Designing a nanobody against an Archangium SMI1/KNR4 family protein

Target sequence: MSVSIEDSYAPLSPRQLEEAESRLAIELPQEYRAFLLAHNGGRPSPDAFQMEGRWEMVDRFLGIHEGEHDNLLDYVKAYAGRLPAELLPIAHDAFGNLICLAVRGPEHGGVYFWDHEWEAGRGEPPGYDNVTCVAESLDAFLASMSALPDEEDVPA

Starting nanobody sequence: EVQLQASGGGLVQAGGSLRLSCAASGSTSNIHFMAWYRQSPGKERELVAKSNGVTTNYADSVKGRFTISNDAAKNTVDLQMNSLKPEDTAVYYCNAELVEISGGSIRFEDVWGQGTQVTVSS

Here is the predicted structure of the unmutated complex.
Amino acid sequence: MSVSIEDSYAPLSPRQLEEAESRLAIELPQEYRAFLLAHNGGRPSPDAFQMEGRWEMVDRFLGIHEGEHDNLLDYVKAYAGRLPAELLPIAHDAFGNLICLAVRGPEHGGVYFWDHEWEAGRGEPPGYDNVTCVAESLDAFLASMSALPDEEDVPA
Amino acid sequence: EVQLQASGGGLVQAGGSLRLSCAASGSTSNIHFMAWYRQSPGKERELVAKSNGVTTNYADSVKGRFTISNDAAKNTVDLQMNSLKPEDTAVYYCNAELVEISGGSIRFEDVWGQGTQVTVSS
């Protein structure tokens, strides 16, 4: 199943992406660079994925732009010190949780779910107790996405 | 609304120490970072140190001499300034950076305290 992305922000040039990488001081994984060049943020369809036997949904992938909504650079700034240093926020759900991409370390390229309800306390270092691996790569994550199952298909 | 109250400035001889204190009051739950800035005559306001209780940044000119202490539970940030030099003479300003996250939108706002004079005599 291929995922379509709707309501993307203005297309990025490779130069704009390089400028963003410089501002972030991060070399983005190649799959994420390709994703951003193809779709500067937006809403996935289908939008659901499974995590530890539960269904979760992506609301929006973040984009690189100057507005206040779904803004990747603003999310990095706002969550500084709240996420493990290896994780970059790349999307969010409707409930304040994040989908993150590992941009450093041995898990580089993996996709992770960050659960805001179990976040470390204010002023405490972020840990991994609220972080779950959901895919080994961005392409694998996108390939795993589906629609939620219908209730009529659930056995009695 | 957030208000900042700073204190602790004064006159000190070179090599001496001062401790600046800043307390935030009001709607403090949105505070992202607390910081100290300084401004010398004829220069722009510059960051001295900032902290959110987890990460801390210092200006190169004060590393090893100044220590920022952030107490998130009390919404206070202190700056211990040791080995003061005449070049540290400035008005020091406490700052709080507020962040609001709502529906995928993020807004940042800076709140500033009143300046406090630090004068280091040779």

The site centres on a target helix carrying D74, Y75, K77, A78 and Y79, with loops at E68–D70, A80–R82, A94–F95 and R122–P126 nearby. The nanobody meets it mainly through its binding loops, CDR1, CDR2 and CDR3. Numbering is sequential along each chain, without an antibody scheme. All structures and binding effects here are computed, not measured, and may be mistaken.

Every edit is to the nanobody, and each mutant is compared with the working design, the best so far.

Problem: The first mutant combines N57→D in CDR2 with S105→H in CDR3. N57 has no steady target contact, while S105 rests against target H69. What happens?

Solution: Predicted binding is improved, and both edits enter the working design. H105 packs against target E68 and H69 and hydrogen-bonds to E68, while D57 still has no steady partner. The histidine's longer reach is a plausible cause, though the edits are not separated.

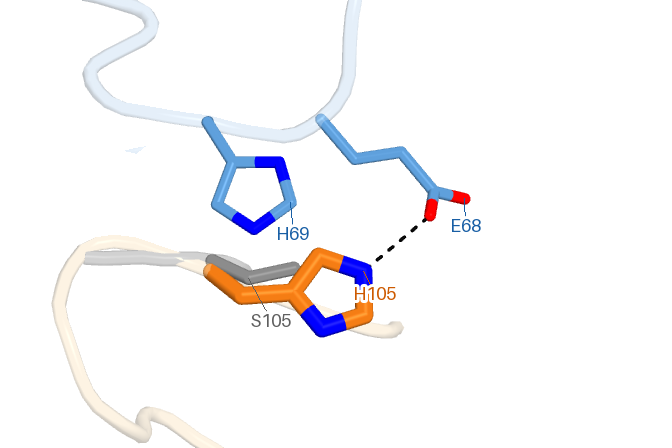
S105→H beside target E68 and H69, with the old side chain gray, the new one orange and target residues blue. These views use one predicted model apiece and draw its polar contacts as dashes; a bond that most other predictions lack is treated as absent in the text.

Problem: In CDR3, G103 grazes target H69, and F108 lies against target D74, K77 and A78. How do G103→Y and F108→E fare together?

Solution: Predicted binding is greatly reduced, and the mutant is dropped. No reliable binding arrangement emerges. Replacing an aromatic ring with an acid near target D74 may be costly, but the bulky tyrosine could also be responsible.

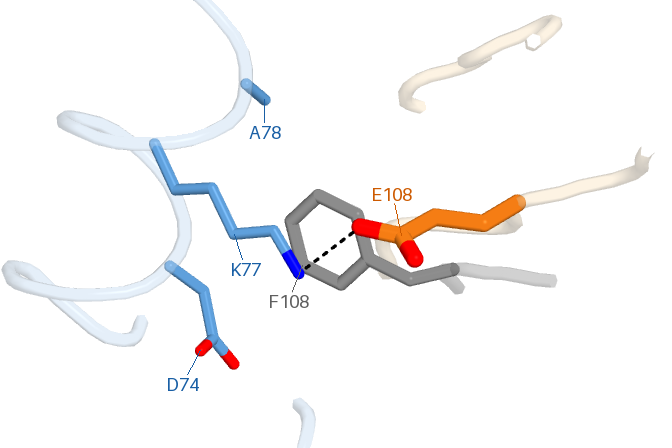
F108→E with target D74, K77 and A78.

Problem: T28 in CDR1 only brushes target R122, and E97 in CDR3 forms a salt bridge with target K77. What follows from T28→D with E97→Q?

Solution: The pair is expected to reduce affinity sharply and is discarded. Q97 hardly reaches K77, D28 gains no hold on R122, and nanobody V54 loses its packing against target G81. Glutamine resembles glutamate without the charge, so the missing salt bridge is the likelier culprit.

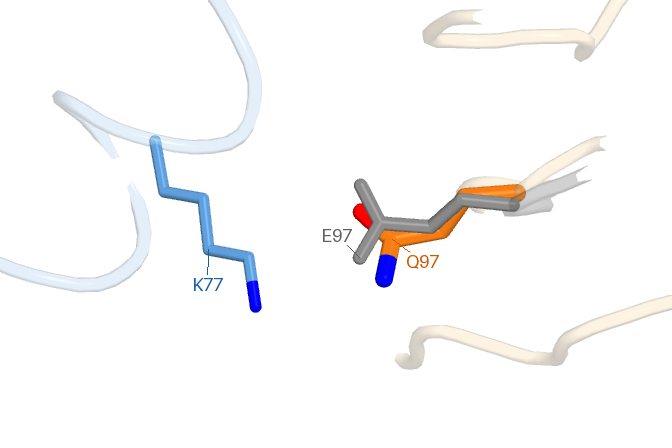
E97→Q with target K77.

Problem: G104 in CDR3 shares a backbone hydrogen bond with target D70, and F108 covers target D74, K77 and A78. What do G104→H and F108→Q do?

Solution: Predicted binding is greatly reduced, so neither is kept. The complex cannot be modelled with confidence. Histidine may crowd the space that glycine fits, and polar glutamine may poorly replace the ring's flat packing surface.

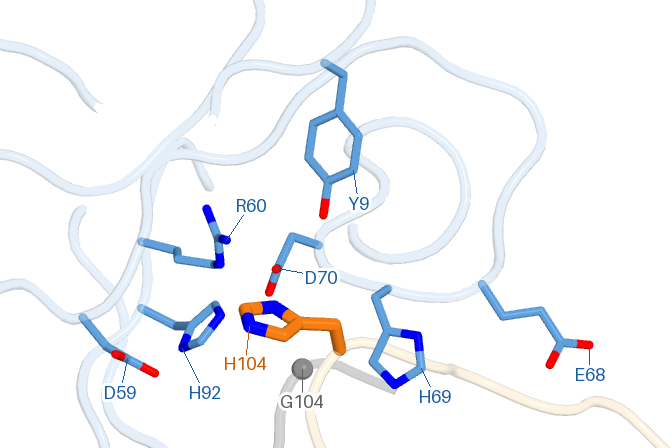
G104→H laid onto the earlier design's pose, near target E68, H69, D70 and H92.

Problem: H32 in CDR1 packs against target K77 and A78 and hydrogen-bonds to their backbone. I106 in CDR3 bonds to the backbone of target E68 and sits against D74, Y75 and A78. What about H32→W with I106→F?

Solution: A large reduction in affinity is predicted, and the working design stands. The mutant's placement is too uncertain to read contacts from. Either larger ring could overfill its space against the helix.

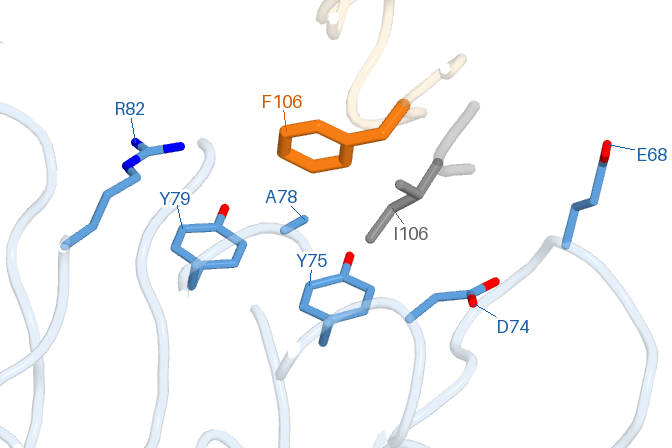
I106→F laid onto the earlier design's pose, near target D74, Y75, A78 and Y79.

Problem: I31 in CDR1 is at the fringe of target R122, and G103 at the fringe of target H69. How does a mutant with I31→V and G103→P compare?

Solution: Predicted binding is improved, and both edits are carried forward. P103 packs against target A94 and F95, and the V31 backbone hydrogen-bonds to target R122. Nanobody I101 also reaches target A78, and the G104 backbone bonds to target Y75. Proline may both supply nonpolar surface and stiffen the loop, though either edit could contribute.

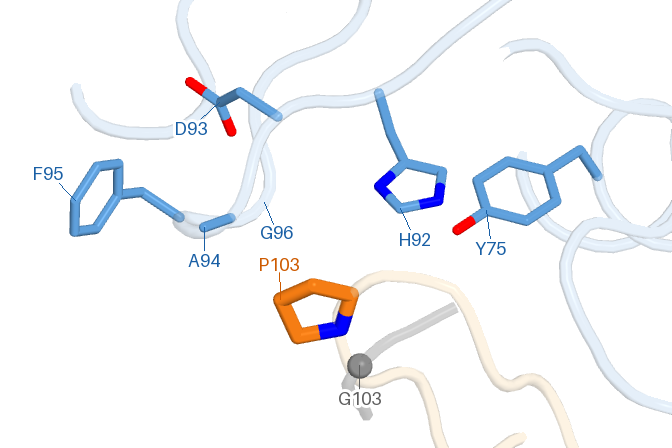
G103→P with target Y75, H92, A94 and F95.

Problem: I101 in CDR3 lies against target A78 and Y79, while the G104 backbone bonds to target D70 and Y75. What is the effect of I101→E plus G104→Y?

Solution: Predicted binding is much reduced, and the mutant is set aside. E101 gains a salt bridge with target R82 but gives up the nonpolar packing. Y104 keeps the D70 bond without the Y75 bond, and nanobody H105 loses its bond to target E68. The new charge pair apparently cannot repay these losses.

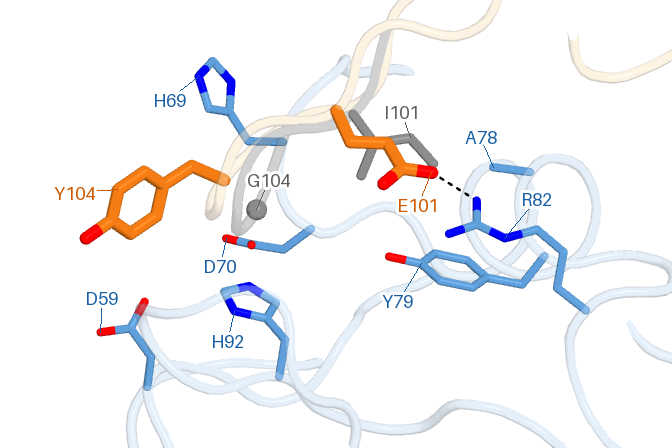
G104→Y and I101→E with target H69, D70, A78, Y79 and R82.

Problem: I106 nestles against target D74, Y75 and A78. What does I106→V do alone?

Solution: Predicted binding is essentially unchanged, and isoleucine stays. Valine touches the same residues, suggesting that a compact, branched side chain suffices here.

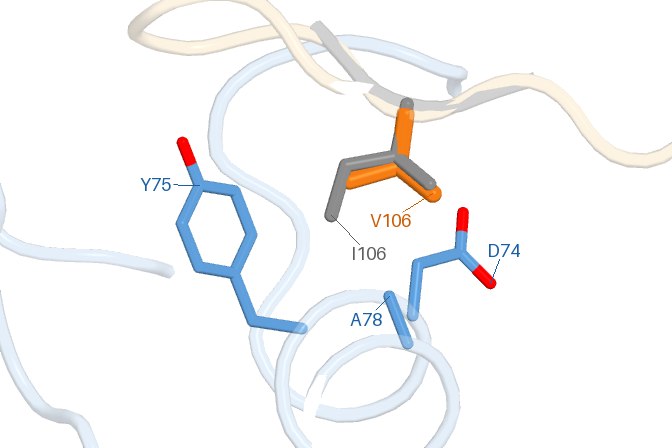
I106→V with target D74, Y75 and A78.

Problem: V31 hydrogen-bonds to target R122 through its backbone. What comes of V31→W?

Solution: This edit is expected to reduce affinity and is not adopted. W31 has no steady target contact, and nanobody framework residue N75 also loses its bond to R122, although nanobody H32 gains packing on target K77. The large ring probably disturbs the arrangement around R122.

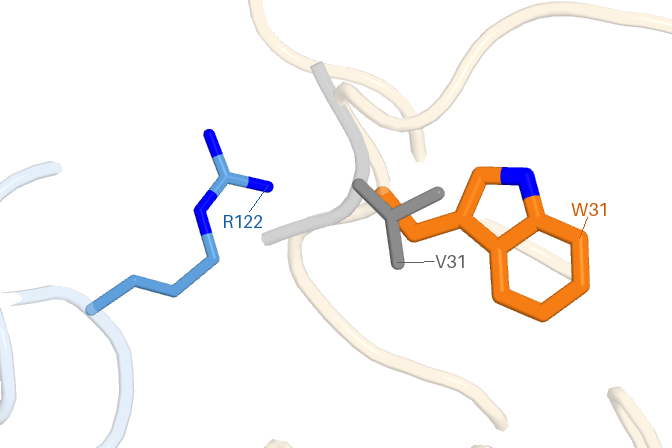
V31→W with target R122.

Problem: V99 in CDR3 makes only glancing contact with target A78. How does V99→A fare?

Solution: Predicted binding is about the same, and valine is retained. Alanine also skims A78, while nanobody I106 loses its packing against target D74. Position 99 seems to contribute little through its side chain.

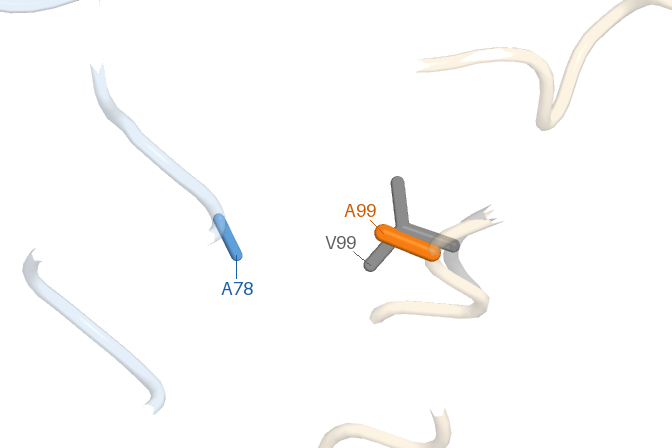
V99→A with target A78.

Problem: The V31 backbone bonds to target R122, and the G104 backbone to target D70 and Y75. What results from V31→L with G104→D?

Solution: Predicted binding is reduced, and both edits are dropped. L31 scarcely meets R122. D104 keeps the D70 bond and touches target H69, but the Y75 bond goes. Nanobody P103 also leaves target F95, and nanobody H105 stops bonding to target E68. Either edit might be responsible.

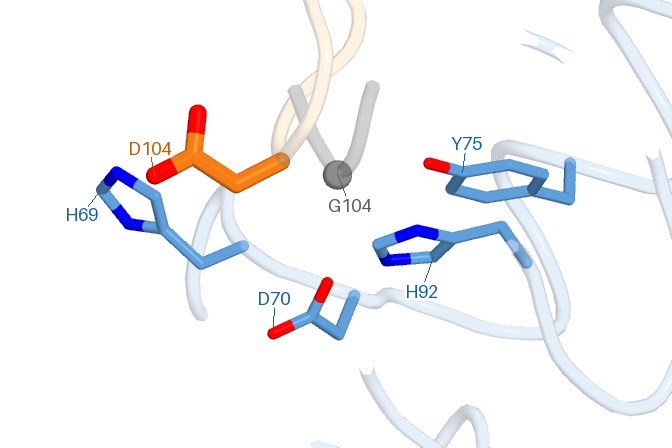
G104→D with target H69, D70, Y75 and H92.

Problem: What happens with G104→D alone, replacing the glycine that bonds to target D70 and Y75 while leaving V31 in place?

Solution: Predicted binding is again reduced, so glycine stays. The same bond and packing losses appear around CDR3, although nanobody A72 gains packing on target R122. The aspartate is therefore enough to cause them, perhaps because a side chain shifts this close-fitting loop, or because its charge sits near target D70.

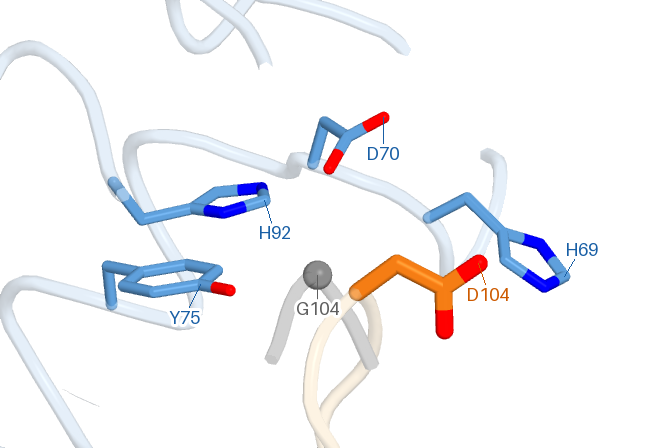
G104→D as a single edit, with target H69, D70, Y75 and H92.

Problem: G104 bonds to target D70 and Y75, and I106 packs against target D74, Y75 and A78. How do G104→A and I106→L compare?

Solution: Together they are expected to reduce affinity greatly, and neither is kept. Modelling finds no trustworthy arrangement. Even a methyl group may be too much at 104, or leucine's different branching may misfit at 106. This mutant cannot distinguish the two.

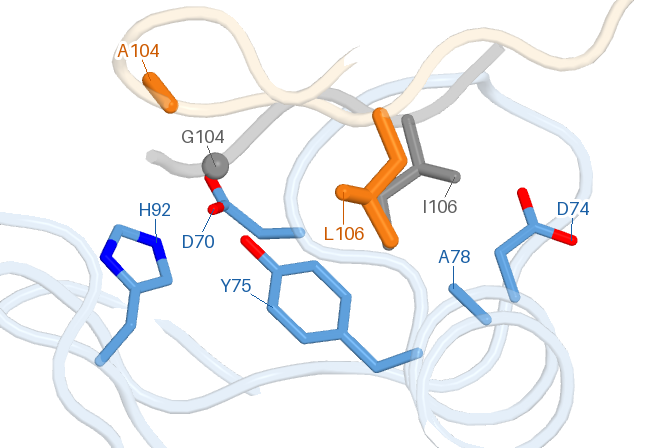
I106→L and G104→A with target D70, D74, Y75 and A78.

Problem: V31 bonds to target R122, while H105 packs against target E68 and H69 and bonds to E68. What do V31→N and H105→S bring?

Solution: Predicted binding is reduced, leaving the working design as it is. N31 has no steady contact, nanobody N75 loses its R122 bond, and S105 only brushes target E68, H69 and Y75. This fits a useful role for histidine, but the losses at R122 could matter too.

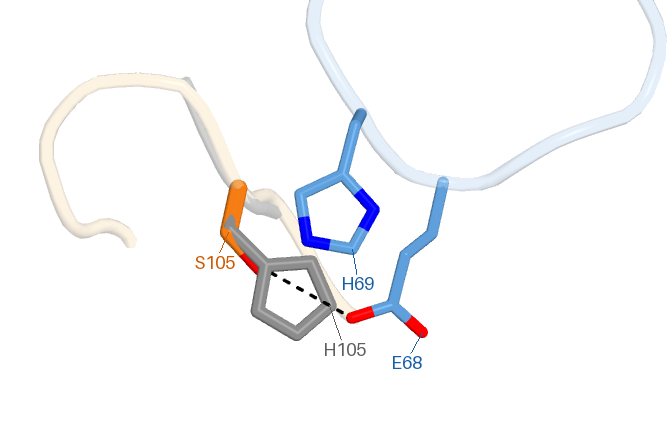
H105→S with target E68 and H69.

Problem: R107 in CDR3 makes only light contact with target E68. What does R107→H change?

Solution: Predicted binding is roughly unchanged, and arginine remains. H107 hydrogen-bonds to E68, as does the backbone of nanobody I106, but nanobody N75 loses its bond to target R122. The gains and the loss may cancel.

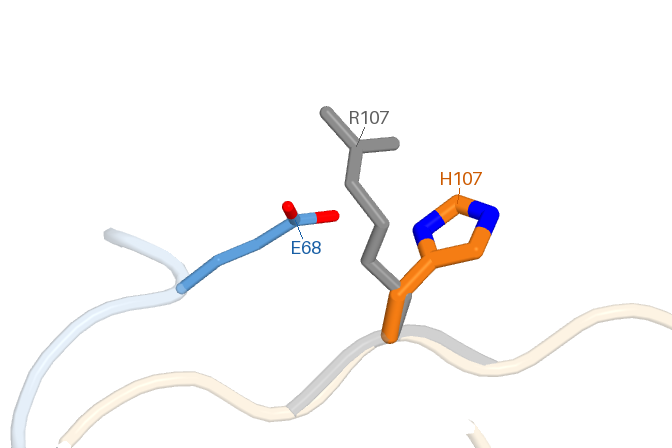
R107→H with target E68.

Problem: T55 in CDR2 just grazes target G81. What is the outcome of T55→I?

Solution: This edit is expected to enhance affinity greatly, and it joins the working design. I55 packs against target A80 and G81. These small residues leave an accessible surface that a longer, nonpolar side chain probably covers better than threonine does.

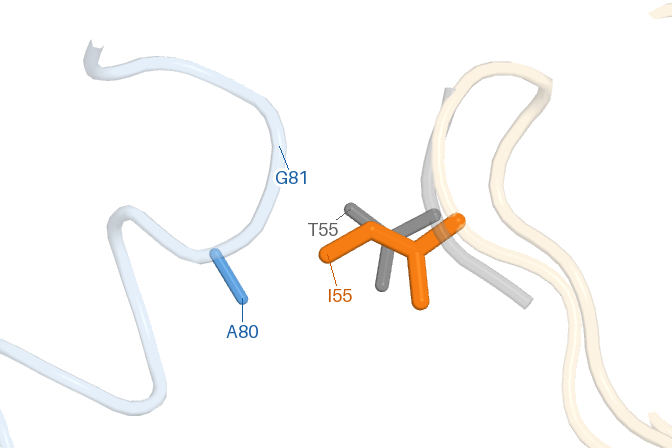
T55→I with target A80 and G81.

Problem: T28 lightly touches target R122, and I106 sits against target D74, Y75 and A78. How do T28→V and I106→Y fare?

Solution: Predicted binding is greatly reduced, and the mutant is discarded. V28 remains marginal. Y106 hydrogen-bonds to target D74 and the backbone of E68, H69 and N71, and packs against E68, H69, D74 and Y75. Yet both it and nanobody H32 lose their packing on target A78. The ring may spoil the fit against the helix despite its new bonds, though it is not tested alone.

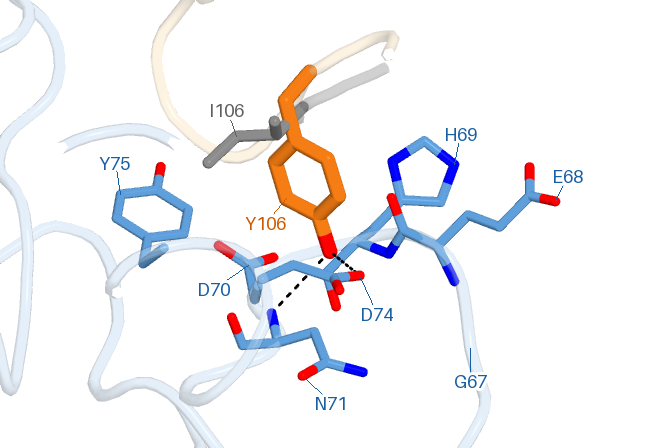
I106→Y with target E68, H69, N71, D74 and Y75.

The best design overall carries I31→V, T55→I, N57→D, G103→P and S105→H, and its predicted binding is greatly improved over the start, with a confidently modelled interface.

Final nanobody sequence: EVQLQASGGGLVQAGGSLRLSCAASGSTSNVHFMAWYRQSPGKERELVAKSNGVITDYADSVKGRFTISNDAAKNTVDLQMNSLKPEDTAVYYCNAELVEISPGHIRFEDVWGQGTQVTVSS

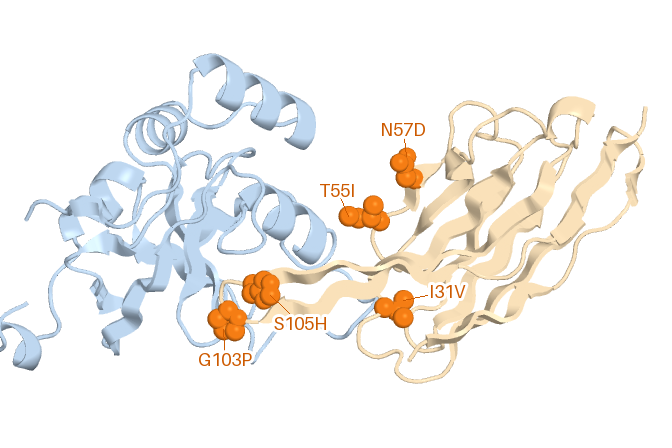
The final complex, with the target pale blue, the nanobody pale orange and side chains that differ from the start as orange spheres.

The predictions favor close nonpolar coverage of this target's helix and adjoining loops. On the nanobody, that means isoleucine at 55 over target A80 and G81, the clearest single gain, and isoleucine or valine at 106 against target D74, Y75 and A78. The best design also keeps I101 on target A78 and Y79, F108 along the helix, and P103 against target A94 and F95, although these are only varied alongside other edits.

Polar contacts frame that packing. The predictions favor keeping glycine at 104 for backbone bonds to target D70 and Y75 and, less directly, an acid at 97 for target K77, histidine at 32 for the helix backbone, histidine at 105 for target E68, and valine at 31 beside target R122. Positions 99 and 107 tolerate the substitutions tried.

The edits to avoid, on these predictions, are a side chain at 104, a bulky ring at 31 and probably at 106, and polar replacements at 101 or 108. A new hydrogen bond or salt bridge is not expected to help if it comes at the cost of the existing fit.